# Side chains at the interface of a minibinder and a VapC toxin

The target is a type II toxin-antitoxin system VapC family toxin from Treponema sp.

Target sequence: MIILDTHTLLWFLTDSHKLPEDLKKYISQEKNVSISIVSLWEIAIKKNLGKLKIDYTISQLEKLCYEKAVSILPVIPKDLYILETLERIHNDPFDRIIVCQSISNSATIISKDSTIPRYPVSVKWE

Starting binder sequence: HDKLPDEAVWILEEFIKNSKNPEYKRRAEELIEKVKEMGGLIALMAAMAFVAAYDDDDSEWNQ

This is the structural model for those sequences.
């Protein structure tokens, strides 16, 4: 199982050059690709405030996820139990939830972020 | 022992340390007092929504 972070999701769905071609191929070959619902929540907040300028509604992003076989994971109590004890390494609360879900699902995170690898999780970016 | 309000407070305290905007810092301080009285999940969601709304711009979002 792999989990995309919010930036990787947007770059994958839009076929952005910011997502390396080897990584696009890797994600496309994986049978179990997911995101967290908190990524869509972050996008919605930032879009509504004009901080993120994309030509997609949340409904359109959800449809793209289904078309590309990307599952959307809910936050469940098990994830929150992990959050209660997660070492306080950095201040991005959306990434912290994604880290919790990676731990609870034994998933690899696809992320360019330099701080996520400091958690006890598997991270891939090349 | 609901630790989720502690997580919400920590998120807001980290925002205060890193923000360059005095008005956003003041609003974060006000929210800290409110989240101490909220249910744990609600406190966490309020802190997360605040940070997304009021963080300094991330240049990767606009490139």
């Amino acid at each position: 199982m792999i989990i995309l972070d919010t930036h990787t999701l947007l770059w994958f769905l839009t076929d952005s050059h910011k997502l390396p071609e080897d990584l696009k191929k890797y994600i496309s070959q994986e049978k179990n690709v997911s995101i967290s619902i908190v990524s869509l929540w972050e996008i919605a907040i930032k879009k509504n405030l004009g901080k993120l300028k994309i030509d997609y509604t949340i409904s359109q992003l959800e449809k793209l996820c289904y078309e590309k076989a990307v599952s959307i994971l809910p936050v469940i109590p098990k994830d929150l139990y992990i959050l209660e004890t997660l070492e306080r390494i950095h201040n991005d609360p959306f990434d912290r939830i994604i880290v919790c879900q990676s731990i609870s699902n034994s998933a690899t995170i696809i992320s360019k972020d330099s701080t996520i690898p400091r958690y006890p999780v598997s991270v891939k970016w090349e | 022992h609901d630790k989720l309000p502690d997580e919400a407070v920590w998120i807001l305290e980290e925002f205060i340390k890193n923000s360059k905007n005095p008005e956003y810092k003041r609003r974060a301080e006000e929210l800290i007092e409110k989240v101490k009285e909220m249910g744990g999940l609600i406190a966490l969601m309020a802190a997360m929504a605040f940070v997304a709304a009021y963080d300094d711009d991330d240049s990767e979002w606009n490139q």

All structures and effects on binding described here were computed, not measured.

## Helices 1 and 3

Trial 1 made two swaps in the starting binder, Ala52Asn and Glu60Asn. Ala52, in helix 3, rested against the target's Ile45 and Phe94, while Glu60, in the C-terminal tail, grazed the target's His7 and Lys18. Predicted affinity fell sharply, and the starting binder remained the working design. Asn52 added hydrogen bonds to the target's Lys46 and the backbone of Glu42, and Asn60 still brushed His7. An amide may fit poorly against nonpolar side chains despite those bonds, although losing the charge at position 60 could also have mattered.

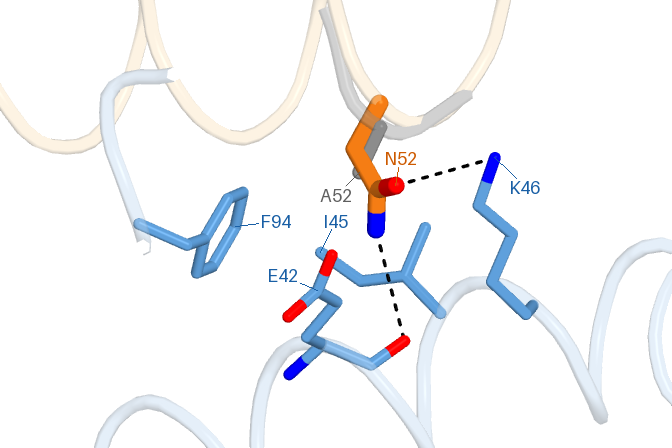
Ala52Asn beside target Glu42, Ile45, Lys46 and Phe94, with the old side chain gray, the new one orange and target residues blue. Here and below, any dashes link polar atoms that lie close in one sampled model; the text goes by what most predictions agree on, which may be fewer bonds.

Trial 2, Pro5Ile, replaced a helix 1 residue that had no lasting contact with the target. Computed binding went up, and the swap entered the working design. Ile5 made no lasting contact either, but the binder's Asp2 no longer lay close to the like-charged target Glu84. Replacing the rigid proline may have let the N-terminus settle away from that repulsion.

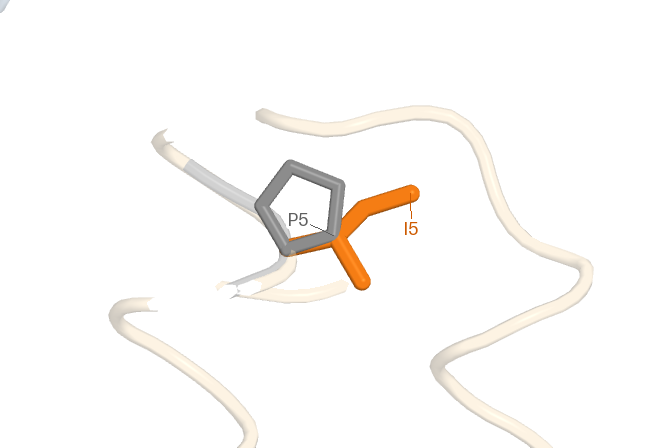
Pro5Ile, with no target residue near enough to draw.

In trial 3, Gly40Pro altered a helix 3 position that did not engage the target. Predicted affinity barely moved, so glycine stayed. Pro40 also remained clear of the target, and new packing of the binder's Leu4 against target Leu80 and Glu84 brought no evident benefit.

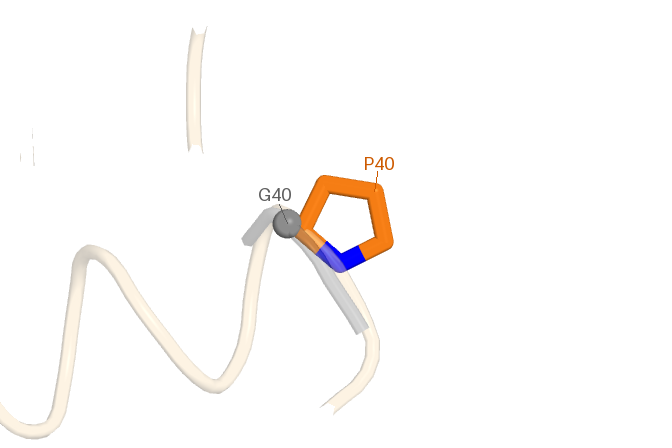
Gly40Pro, with no target residue within drawing range.

Trial 4 combined Glu14Gly in helix 1 with Ile42Gln in helix 3. Glu14 leaned on the target's Asn91, whereas Ile42 had no regular target partner. The pair was predicted to stabilize the complex, and both were kept. Gly14 only skimmed Asn91 and Gln42 stayed off the interface, but the binder's Met48 now reached target Val38, and its Leu4 met target Glu84. The helices may have seated a little differently, though neither swap could be credited alone.

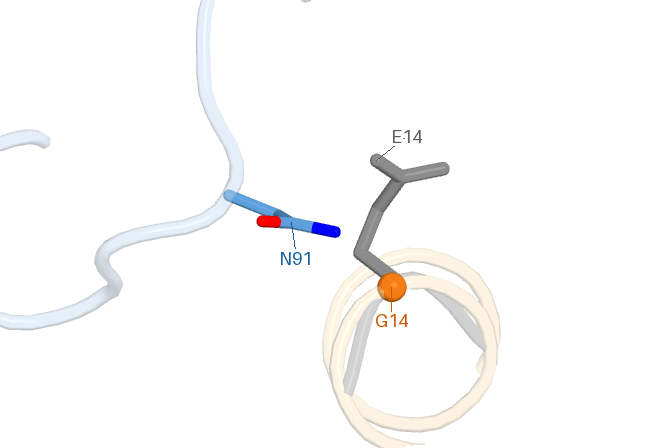
Glu14Gly next to target Asn91.

Trial 5 tested Glu7Met. In helix 1, Glu7 formed salt bridges with the target's Arg88 and Arg96 and lay against its Leu83. Computed binding dropped steeply, and the swap was discarded. The model could no longer place the binder reliably, leaving no new contacts to interpret. Methionine has roughly the reach of glutamate without its charge, which suggests that pairing with the two arginines anchored this helix.

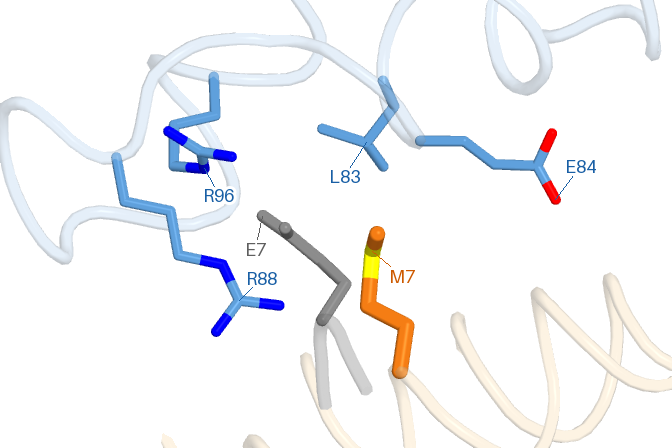
Glu7Met with target Leu83, Glu84, Arg88 and Arg96.

## Helix 3 and its flanking regions

Trial 6 paired Ala52Leu with Asn62Thr. Ala52 touched the target's Ile45 and Phe94, and Asn62, in the tail, hydrogen-bonded to the backbone of target Lys53. These swaps were expected to reduce affinity greatly, and neither was kept. Leu52 extended to the target's Glu42 and Lys46, but the binder's Met48 lost target Val38 and Ile97, and Thr62 held no lasting contact. The larger leucine may have propped helix 3 away from the surface, with the missing hydrogen bond a possible further cost.

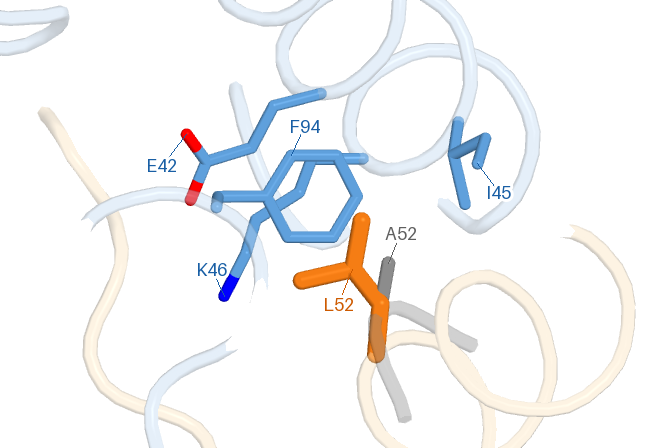
Ala52Leu among target Glu42, Ile45, Lys46 and Phe94.

Trial 7 returned to Gly40Pro, still a position without target contacts, in the updated working design. Computed binding was essentially unchanged, and the swap was again left out. The binder's Leu4 gained contact with target Leu83 and its Asp58 a salt bridge with target Lys51, while Pro40 itself stayed off the interface. This position seemed to tolerate a flexible or a rigid residue equally.

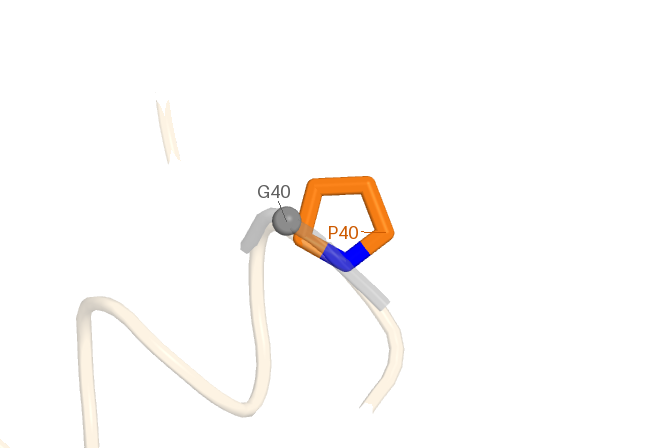
Gly40Pro in the updated design, with no target residue close enough to show.

In trial 8, Ala52Leu came with Trp61Phe. Ala52 sat on the target's Ile45 and Phe94, and the tail's Trp61 nestled among target Thr6, His7, Leu10, Glu42, Lys46 and Leu52. Predicted affinity fell a long way, so the working design stood. Phe61 retained only His7, Leu10 and Leu52, suggesting that its smaller ring underfilled the site. The binder's Leu52 again reached target Glu42 and Lys46 while its Met48 lost target Val38, so crowding could also have contributed.

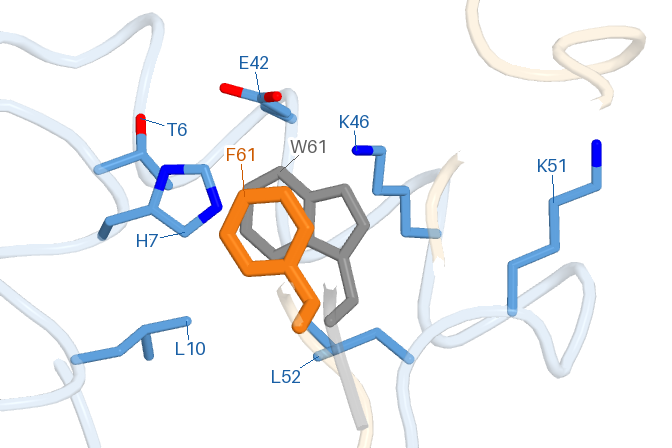
Trp61Phe with target Thr6, His7, Leu10, Glu42, Lys46, Lys51 and Leu52.

Trial 9 introduced Ala53Asp at the end of helix 3, where the backbone of Ala53 hydrogen-bonded to the target's Lys51. The swap was predicted to destabilize the complex severely and was dropped. Asp53 lost that bond and lay against target Leu49. A carboxylate beside leucine probably gives up water with little in return, and a salt bridge between the binder's Asp55 and target Lys46 did not compensate.

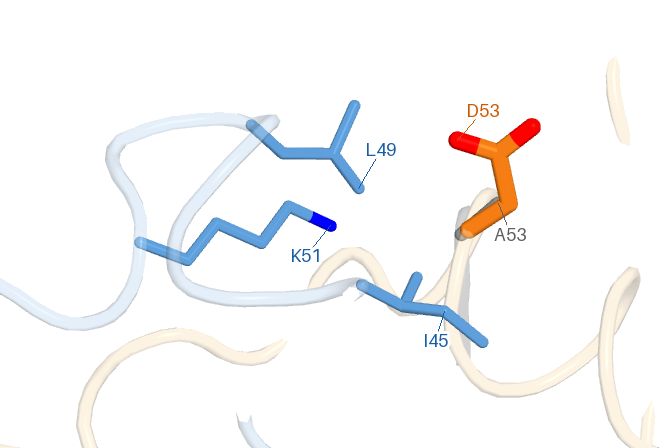
Ala53Asp near target Ile45, Leu49 and Lys51.

Trial 10 made the swap Glu37Gly in helix 2, at a residue with no persistent target contact. Predicted affinity held about level, and glutamate was retained. Gly37 was likewise out of contact, which probably explains the indifference.

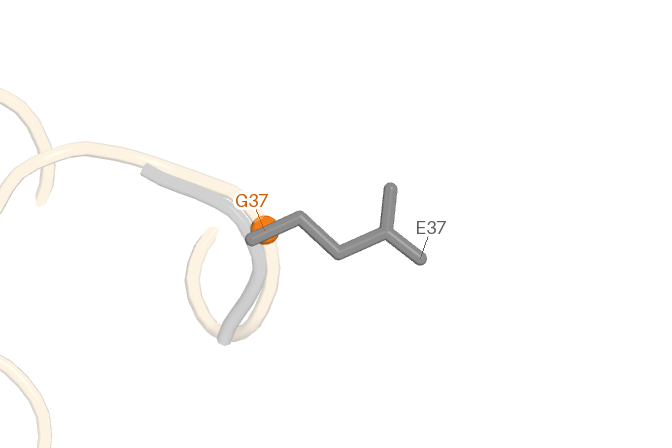
Glu37Gly, with no target residue near enough to appear.

## The two ends of the binder

Trial 11 brought Lys3Glu and Glu7Leu into helix 1. Lys3 rested on the target's Glu84, and Glu7 touched target Leu83 while bridging Arg88 and Arg96. Computed binding went down drastically, and both swaps were set aside. No dependable binding arrangement emerged. As with methionine, leucine could not pair with the arginines, and Glu3 may have added repulsion from Glu84.

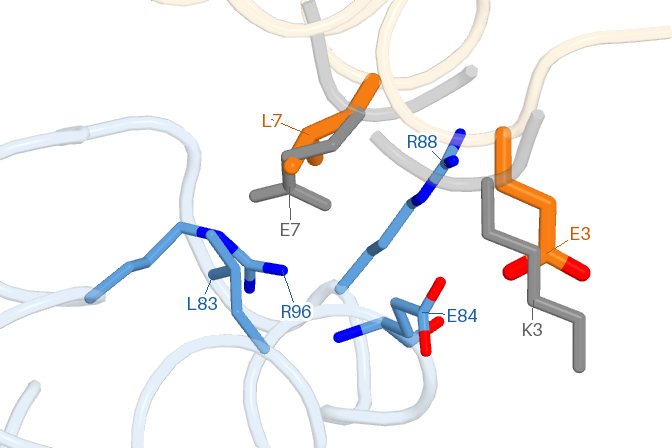
Glu7Leu and Lys3Glu with target Leu83, Glu84, Arg88 and Arg96.

Trial 12 changed a residue at each end, through His1Gln and Ser59Ala. Neither original residue held on to the target. Predicted affinity rose, and both swaps joined the working design. The new residues also lacked lasting contacts, but the binder's Asp55 now formed salt bridges with both Lys46 and Lys51 of the target. A subtle shift in the tail could account for this, though the two swaps were not tested separately.

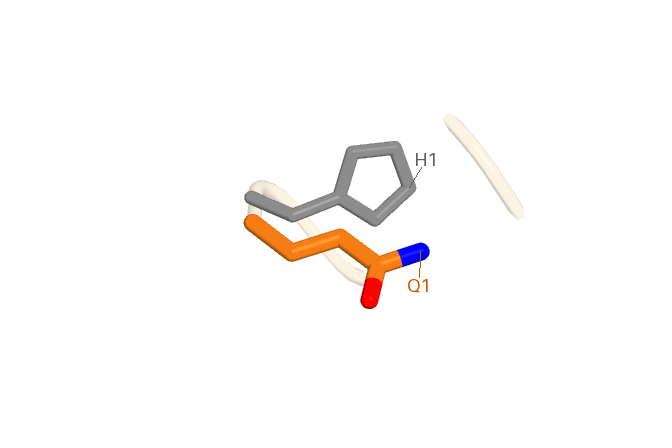
His1Gln, with no target residue close enough to draw.

Trial 13 replaced both binder tryptophans, with Trp10Glu and Trp61Gln. In helix 1, Trp10 lay against the target's Arg88, His90, Asn91 and Arg96, with a backbone hydrogen bond to Asn91. Trp61 occupied the site stretching from target His7 to Lys46. The combination was expected to reduce affinity substantially and was not adopted. Glu10 kept only Arg88, now through a salt bridge, and Gln61 kept only His7. The binder's Met48, Asp55 and Asp58 also lost contacts. Smaller polar groups apparently could not replace the broad indole surfaces, although each swap's share was unknown.

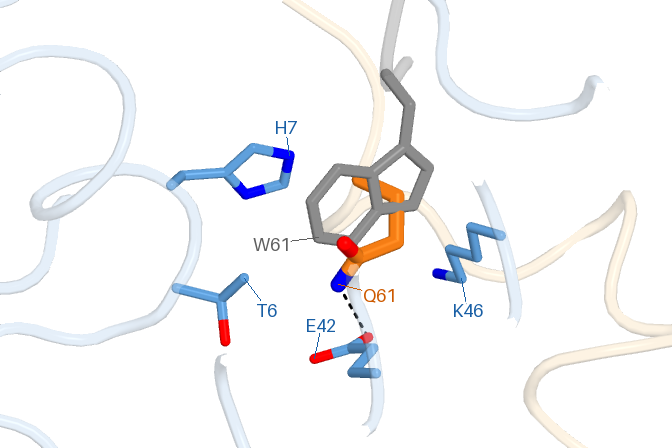
Trp61Gln with target Thr6, His7, Glu42 and Lys46, the old binder superimposed on the new pose.

Trial 14, Gln63His, changed the C-terminal residue, whose backbone hydrogen-bonded to the target's Lys18. Computed binding stayed much the same, and glutamine remained. His63 preserved the bond, as one might expect of an interaction that needs no particular side chain.

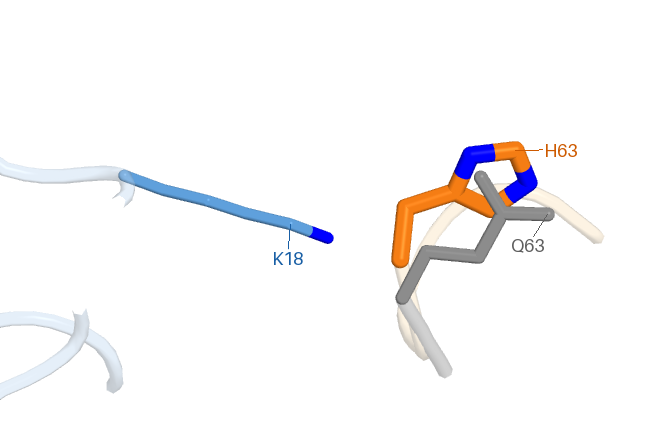
Gln63His beside target Lys18.

Trial 15 joined Ala53Leu to Asn62Leu. Ala53 made its backbone hydrogen bond to the target's Lys51, while Asn62 bonded to the backbones of target Lys51 and Lys53 and also leaned on Lys53. Predicted affinity fell, and the working design was left as it was. Leu53 kept its backbone bond and touched target Leu49, perhaps a more agreeable pairing than aspartate had offered. Leu62 traded its hydrogen bonds for packing against target Thr14, Leu52 and Ile54, and the binder's Asp55 lost its salt bridge with target Lys51. The added nonpolar contact seemingly did not repay the polar losses.

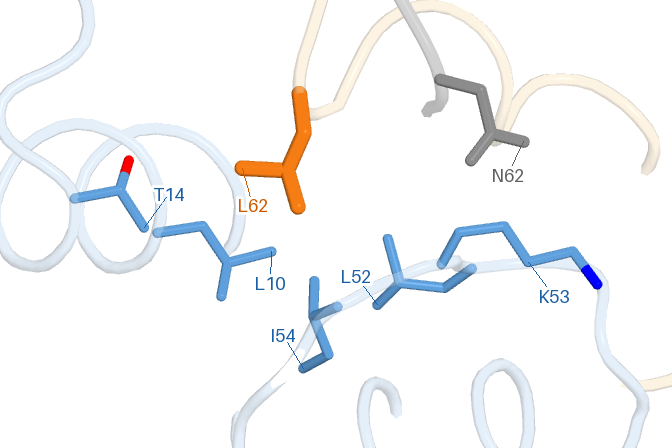
Asn62Leu with target Leu10, Thr14, Leu52, Lys53 and Ile54, the old binder overlaid on the new pose.

## The nonpolar patch and its rim

Trial 16 enlarged two helix 3 residues with Met48Phe and Ala52Met. Met48 fitted among the target's Val38, Trp41, Pro93, Phe94 and Ile97, and Ala52 met target Ile45 and Phe94. The pair was predicted to destabilize the complex heavily, and neither swap was carried forward. The binder's placement became too uncertain to assign contacts. A rigid ring and a longer side chain one helical turn apart may have overfilled the patch.

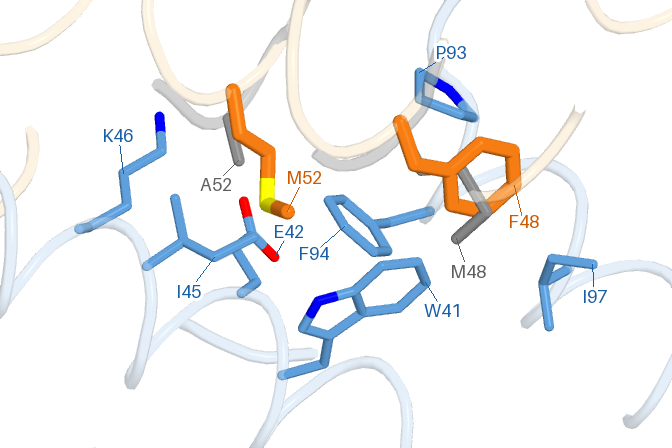
Ala52Met and Met48Phe with target Trp41, Glu42, Ile45, Lys46, Pro93, Phe94 and Ile97.

Trial 17 applied Lys3Ala and Leu4Phe to helix 1. Lys3 touched the target's Glu84, and Leu4 lightly brushed target Leu80, Leu83 and Glu84. Computed binding went down, so both were left out. Ala3 still met Glu84 and Phe4 sat more firmly on all three residues, but the binder's Leu44 lost target Leu83. The ring may have displaced an existing contact, and removing a positive charge near Glu84 may also have hurt.

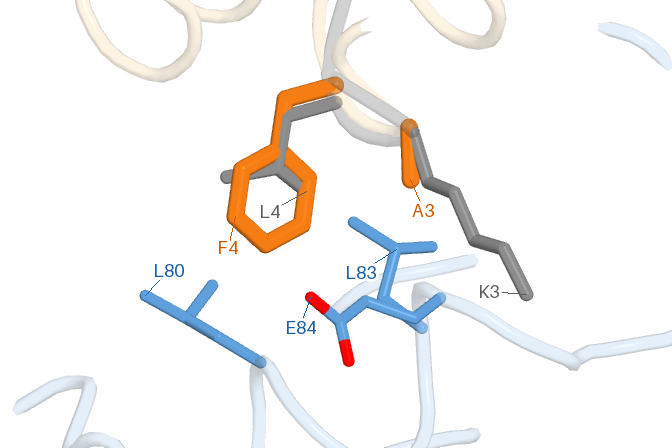
Leu4Phe and Lys3Ala beside target Leu80, Leu83 and Glu84.

## What this target wants from a binder

The best design was the one from trial 12, carrying His1Gln, Pro5Ile, Glu14Gly, Ile42Gln and Ser59Ala. Its predicted affinity was far above that of the starting binder, and its interface was modelled with confidence.

Final binder sequence: QDKLIDEAVWILEGFIKNSKNPEYKRRAEELIEKVKEMGGLQALMAAMAFVAAYDDDDAEWNQ

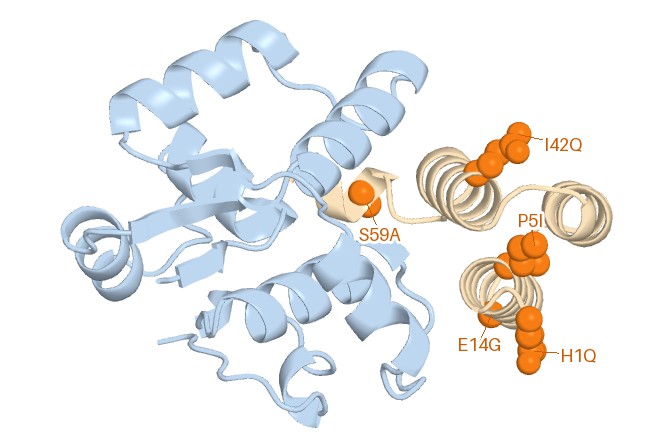
The final complex, with the target pale blue, the binder pale orange and side chains that differ from the start as orange spheres.

On helix 1, the predictions favored glutamate at position 7, facing the target's Arg88 and Arg96, with Trp10 covering the neighboring loop. On helix 3, they favored flexible Met48 in the nonpolar patch around target Trp41 and Phe94, supported by Leu44, Met45 and Val51, with small alanines at 52 and 53. In the tail, they favored Trp61 in the site near target His7, Asn62 for hydrogen bonds to the target backbone, and aspartates at 55 and 57 opposite the target's lysines.

The predictions argued against a nonpolar residue at binder position 7 and against aspartate at 53. Designs with a larger residue at 52 or a smaller one at 10 or 61 also did poorly, although those swaps always came with another. Every predicted gain came from positions with little or no target contact, apparently by adjusting how the existing anchors sat.